Changing a nanobody against a RelE/ParE family toxin

The target is a type II toxin-antitoxin system RelE/ParE family toxin from Chromatiaceae.

Target sequence: MRVHWHPSARDEADLAAAFYQRQREGLGRRFLDSLDDAVARASARPGIYPTLAPGIRKCRLKTFPYALVFRGEREIQILAVMHARRTPDYWRNRA

Starting nanobody, numbered sequentially along the chain: QVQLVESGGGLVQPGRSLRLSCAASGYNGTIFYAAWYRQAPGKQRELVASIFRAGIADYADSVKGRFTISRDNGKNTVYLQMNSLKPEDTAVYYCNVGSSKYWGQGTQVTVSS

All structures and binding effects here are computed predictions, not measurements.

Rate the binder changes G29R and I56V, together, as positive, negative or null for predicted affinity.

Result: Negative, most likely. In CDR1, Gly29 grazes the target's Val3 and Trp5, and in CDR2, Ile56 rests against its Ala18. Neither replacement keeps a steady contact, so either could be responsible. The starting design remains the incumbent, the best so far.

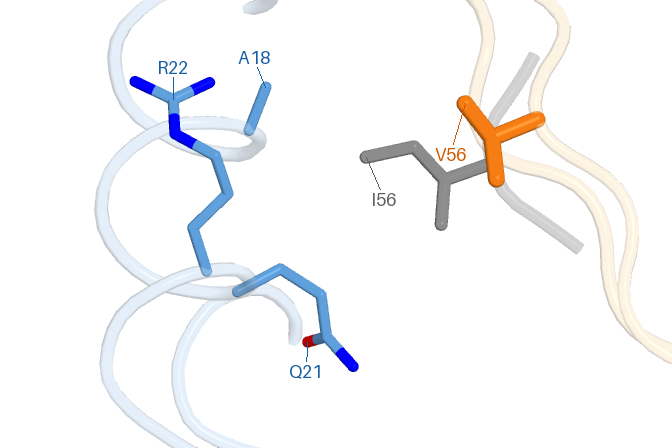
I56V near target Ala18, Gln21 and Arg22, with the old side chain gray, the new one orange and target residues blue. Dashes in these pictures mark polar contacts in a single prediction; some don't hold up in repeat predictions, and the text doesn't count them.

Does R53H leave the binder's predicted binding better or worse than the incumbent's?

Result: Far worse. Arg53 in CDR2 forms a salt bridge with the target's Asp14 and lies against its Arg10, despite their like charges. With histidine, the binder cannot be placed reliably. Shorter and mostly uncharged, histidine probably cannot replace that bridge.

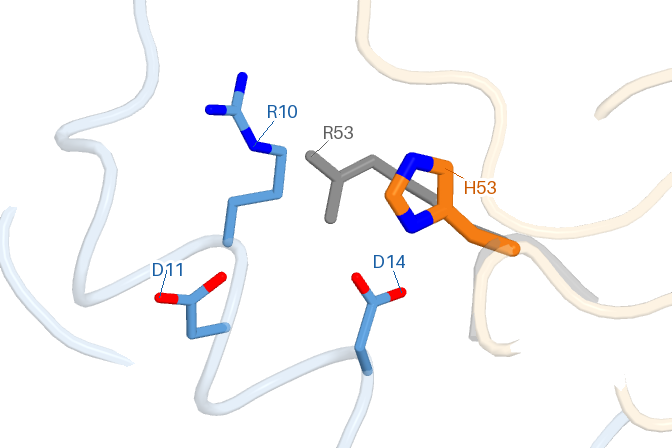
R53H beside target Arg10, Asp11 and Asp14.

Is the combination of N28Y, F32L and R53Y a predicted upgrade?

Result: No, a large downgrade. In CDR1, Asn28 touches the target's Arg2, while Phe32 nestles among its Trp5, Arg10, Ala13, Asp14 and Leu32. The variant gives up both that ring and the Arg53 salt bridge, and no dependable binding arrangement emerges. The blame cannot be divided.

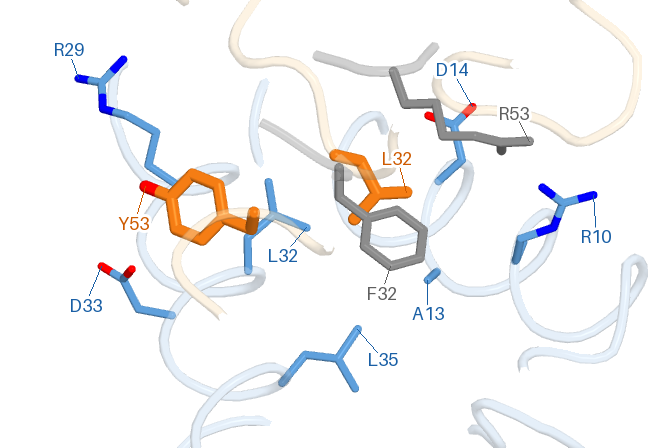
F32L and R53Y with target residues including Arg10, Asp14 and Leu32.

How do T30G, F52R and R53I together rate for predicted affinity?

Result: Strongly negative. Thr30 in CDR1 leans on the target's Trp5 and Arg10, and Phe52 in CDR2 covers its Ala17, Gln21, Gly28, Arg29 and Leu32. The variant's placement is uncertain. Plausibly, it suffers from losing threonine's contacts, putting a charge near the target's Arg29, breaking the salt bridge, or all three.

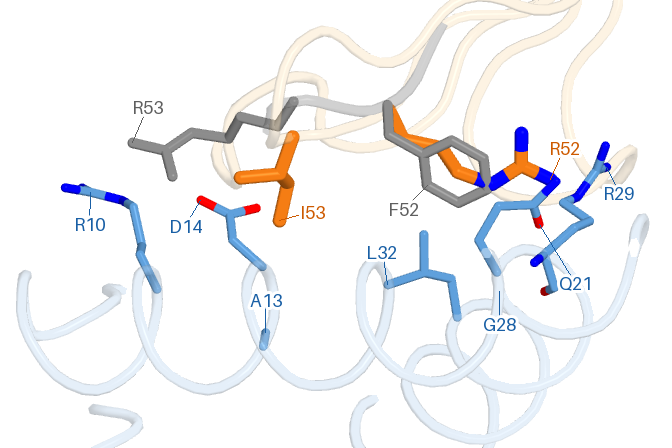
F52R and R53I, laid onto the incumbent's pose, near target Asp14, Gln21 and Arg29.

Is binding expected to be better or worse with R53N?

Result: Worse. Asn53 hydrogen-bonds to the target's Asp14, and the binder's Ile56 and Ser99 gain contacts with target Arg22 and Asp36. However, the salt bridge and the Arg10 contact disappear. A neutral hydrogen bond seems only a partial substitute for arginine's charge and reach.

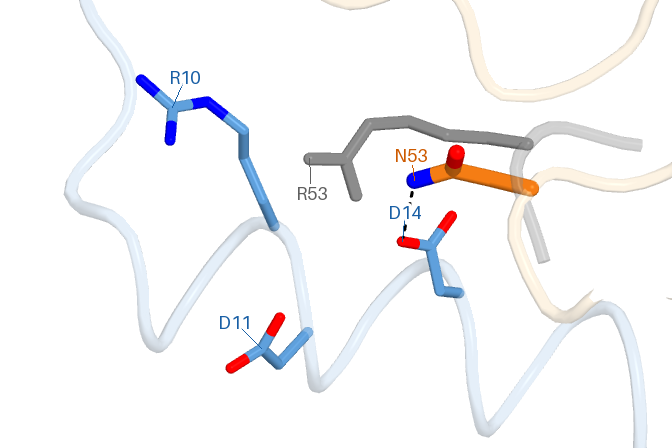
R53N beside target Arg10, Asp11 and Asp14.

Do F52L, D58T and S100I amount to a predicted upgrade?

Result: Yes, an upgrade, and this variant becomes the incumbent. Leu52 keeps only Ala17 and Gln21 of phenylalanine's target contacts. Also in CDR2, Thr58 trades aspartate's hydrogen bond to target Gln21 for contact with Glu25. Position 100 just brushes the target's Arg29 either way. Removing a negative charge near Glu25 may help, but no change is isolated.

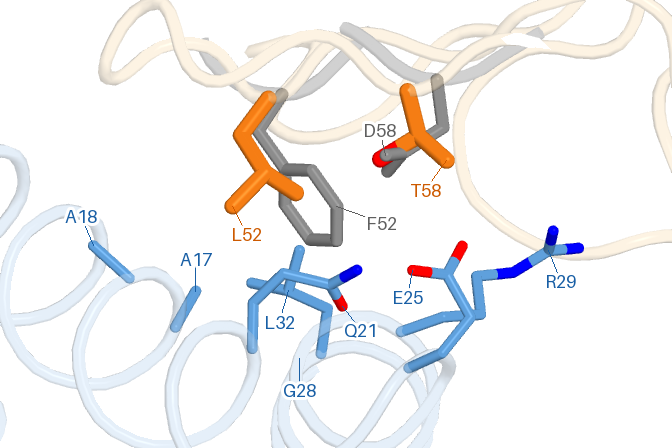
F52L and D58T with target residues including Ala17, Gln21 and Glu25.

Rate the pair R53F and T58E for predicted affinity.

Result: Strongly negative. No trustworthy complex is modelled. Phenylalanine cannot form a salt bridge with the target's Asp14, and glutamate brings a negative charge to where Thr58 touches its Glu25. Both are plausible costs.

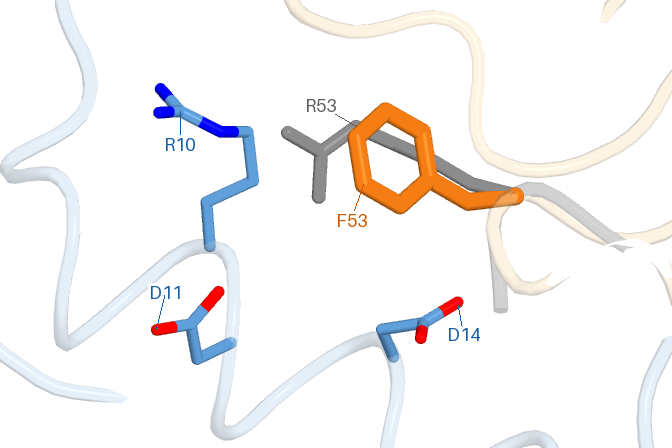
R53F beside target Arg10, Asp11 and Asp14.

With T30S and F32Q, is modelled binding better or worse than the incumbent's?

Result: Far worse. Serine lacks the methyl group of Thr30, which touches the target's Arg10, and glutamine puts a flexible, polar side chain where Phe32 meets its Trp5 and Leu32. The binder finds no convincing position, perhaps because it has lost nonpolar surface.

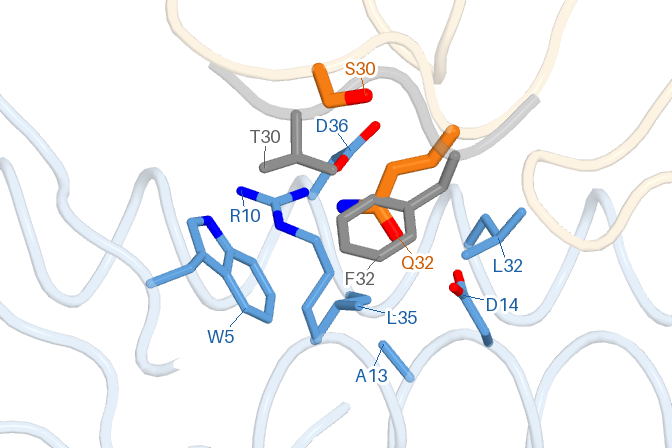
F32Q and T30S with target residues including Trp5, Arg10 and Leu32.

Is A34M an upgrade in the predictions?

Result: Yes, and it joins the incumbent. Neither alanine nor methionine at this CDR1 position makes steady contact with the target. Yet the binder's Asn28 gains a hydrogen bond to the backbone of target Val3, and Thr30 regains contact with target Trp5. The larger side chain may act indirectly by supporting the loop.

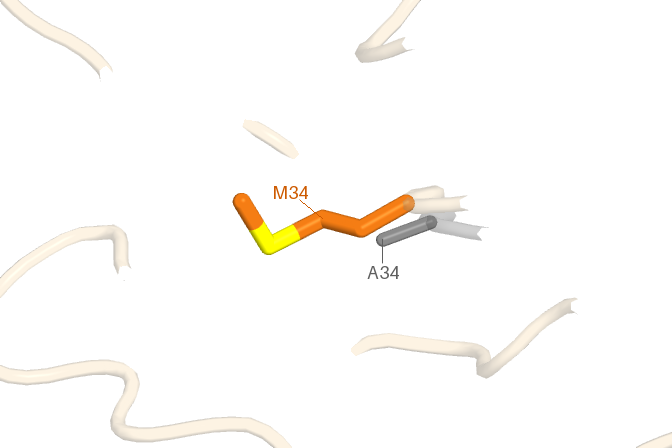
A34M, with no target residue close enough to be drawn.

Is L52S positive, negative or null for predicted affinity?

Result: Strongly negative. Leu52 lies against the target's Ala17 and Gln21, whereas serine holds no lasting contact. This helix surface appears to need a nonpolar side chain large enough to reach it.

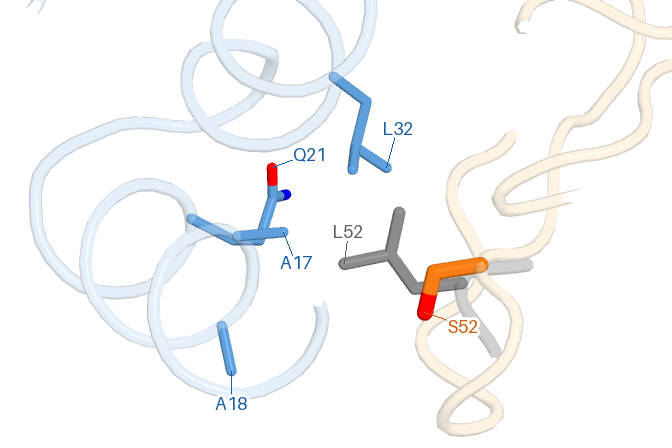
L52S near target Ala17, Ala18, Gln21 and Leu32.

Should G29F with F32V leave computed binding better or worse?

Result: Far worse, with no reliable placement of the binder. Phenylalanine may crowd the spot where Gly29 skims the target's Val3 and Trp5. Valine is probably too short to span Phe32's site between target Trp5 and Leu32. The two effects cannot be separated.

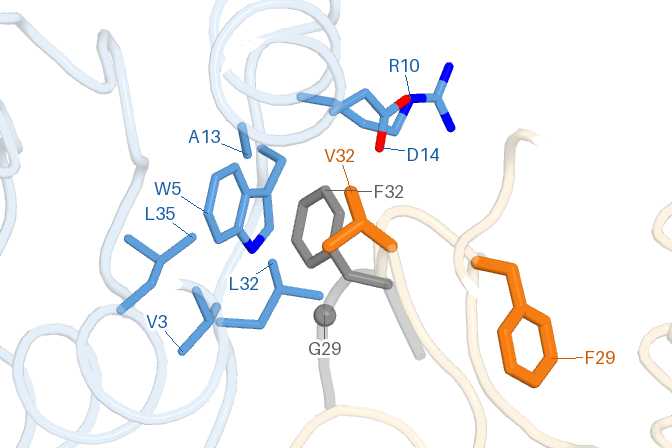
F32V and G29F with target residues including Val3, Trp5 and Leu32.

Is the set T30E, R53K and N96E a predicted upgrade?

Result: No, a large downgrade, and the complex is too uncertain to read. Glutamates replace Thr30, beside the target's Trp5 and Arg10, and Asn96 in CDR3, at the edge of its Arg29. Lysine keeps Arg53's charge but lacks its flat, multiply hydrogen-bonding tip. Matching charges on paper is apparently not enough.

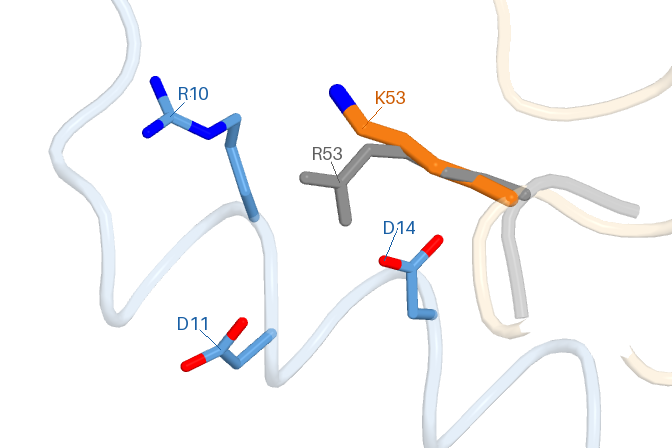
R53K beside target Arg10, Asp11 and Asp14.

Rate N28Y, Y33L and A54H together for predicted affinity.

Result: Strongly negative. Tyr28 touches the target's Arg2 and His4 but loses asparagine's hydrogen bonds to the backbone of Met1 and Val3. Leu33 in CDR1 touches target Arg29 and Leu32 but loses tyrosine's hydrogen bond to Arg29. Thr30 also leaves target Trp5. These losses seem to outweigh new hydrogen bonds from the binder's His54, Tyr37 and Ser99 to target Asp14, Arg29 and Asp36, respectively.

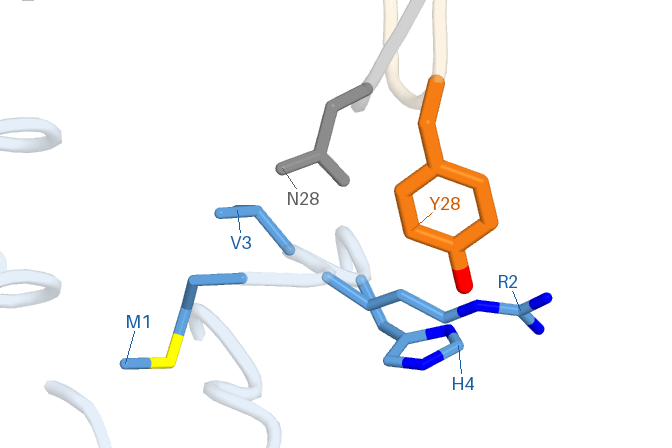
N28Y beside target Met1, Arg2, Val3 and His4.

Do A54I and I100S leave predicted binding better or worse?

Result: Better, making this the new incumbent. Ile54 in CDR2 keeps alanine's contact with the target's Asp14 and offers more surface. Where Ile100 has no steady contact, the restored CDR3 serine hydrogen-bonds to target Asp33 through both backbone and side chain. The binder's Tyr33 also reaches target Leu32, and framework Tyr37 hydrogen-bonds to target Arg29. Either change could supply the gain.

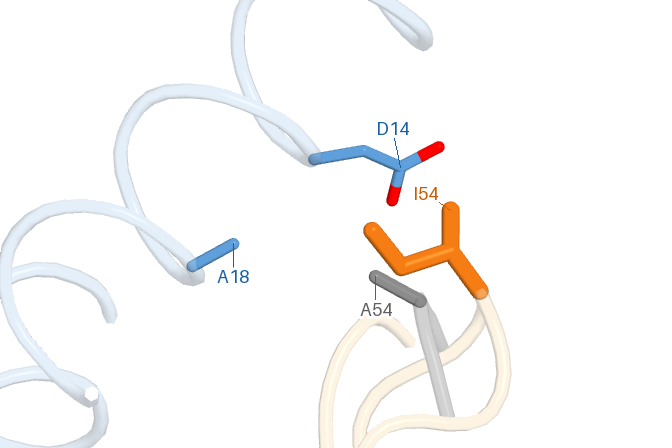
A54I near target Asp14 and Ala18.

Is Y33V with S99N expected to be an upgrade?

Result: No, a downgrade. Val33 still touches the target's Arg29 and Leu32, though it is smaller than tyrosine. Ser99 in CDR3 contacts target Asp33 and Asp36, while Asn99 drops Asp36 and hydrogen-bonds to Asp33 and the Arg29 backbone. Meanwhile, the binder's Ser100 loses its backbone bond to Asp33, and Leu52 leaves target Ala18. The new bonds seem to displace existing contacts.

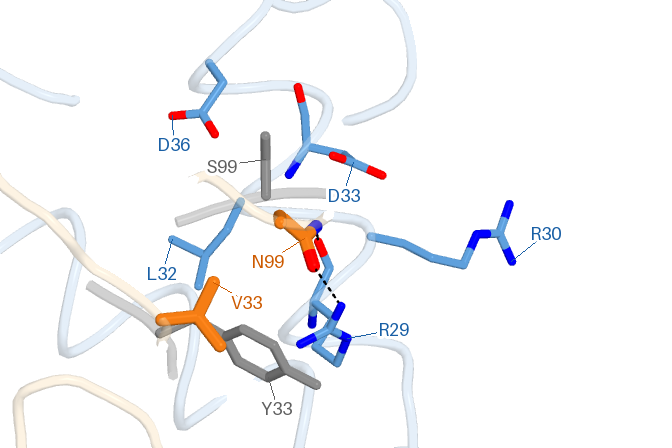
S99N and Y33V with target residues including Arg29, Leu32, Asp33 and Asp36.

How does F32Y rate for predicted affinity?

Result: Negative, most likely. Tyrosine touches the same target residues as phenylalanine, but the binder's Thr30 loses contact with target Trp5. The added hydroxyl may fit poorly in this snug, partly nonpolar site and nudge the loop.

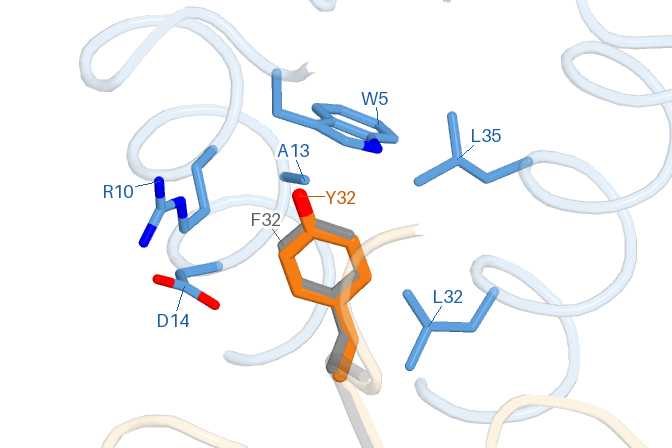
F32Y with target residues including Trp5, Ala13 and Leu32.

With F32L, R53K and S100R, is predicted binding better or worse?

Result: Far worse, and no credible arrangement is found. The variant alters the ring beside the target's Trp5, the arginine bridging to its Asp14 and the serine bonded to its Asp33. Leucine and lysine look like conservative choices, but may not reproduce the shapes these sites need.

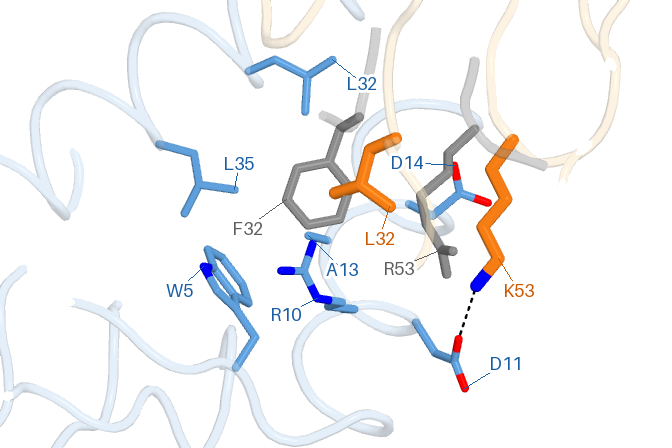
F32L and R53K with target residues including Trp5, Asp14 and Leu32.

Is L52I a predicted upgrade?

Result: No, a downgrade. Leu52 touches the target's Ala17 and Ala18, while isoleucine reaches only Ala18. An added contact between the binder's Tyr37 and target Arg29 does not compensate. The two side chains are the same size, so branching closer to the backbone is the likely problem.

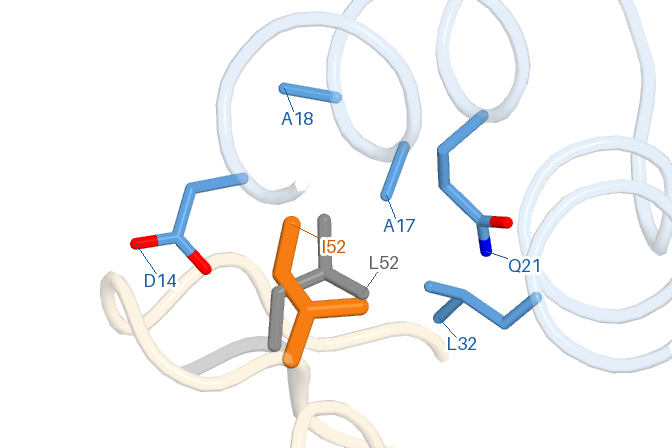
L52I with target residues including Ala17, Ala18 and Gln21.

The best design overall is the incumbent made by A54I and I100S. It carries A34M, F52L, A54I and D58T, with position 100 back to serine, and is predicted to bind far better than the start, with a confidently modelled interface.

Its sequence: QVQLVESGGGLVQPGRSLRLSCAASGYNGTIFYMAWYRQAPGKQRELVASILRIGIATYADSVKGRFTISRDNGKNTVYLQMNSLKPEDTAVYYCNVGSSKYWGQGTQVTVSS

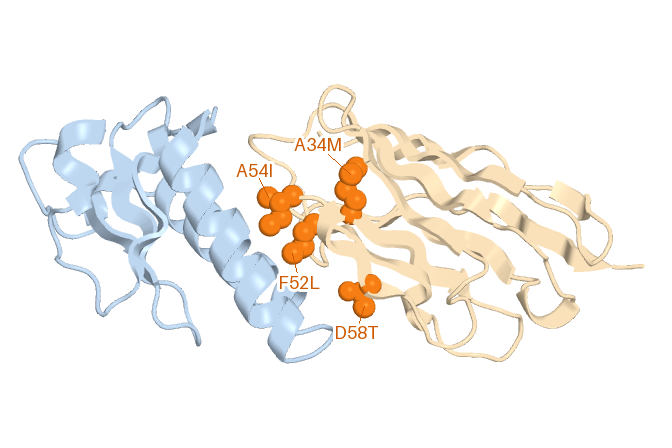
The whole final complex, with the target pale blue, the binder pale orange and side chains that differ from the start as orange spheres.

Against this target, the predictions favor phenylalanine at binder position 32, between the target's Trp5 and Leu32, and arginine at 53, paired with its Asp14. Every variant replacing either fares worse, though only tyrosine at 32 and histidine and asparagine at 53 are tried alone. At 52, they favor leucine against target Ala17 and Ala18 over isoleucine or serine. At 34, they favor methionine, seemingly as indirect support.

Less certainly, they favor a polar rim: the binder's Asn28 on the backbone of target Met1 and Val3, Thr30 on Arg10, Tyr37 and Asn96 on Arg29, Thr58 on Gln21, Ser100 on Asp33 and Lys101 on Asp36. The binder's Tyr33 and Ile54 add contact surface. The predictions suggest avoiding bulk at binder position 29, an acid at 58 near the target's Glu25, and new hydrogen bonds that come at the cost of established ones.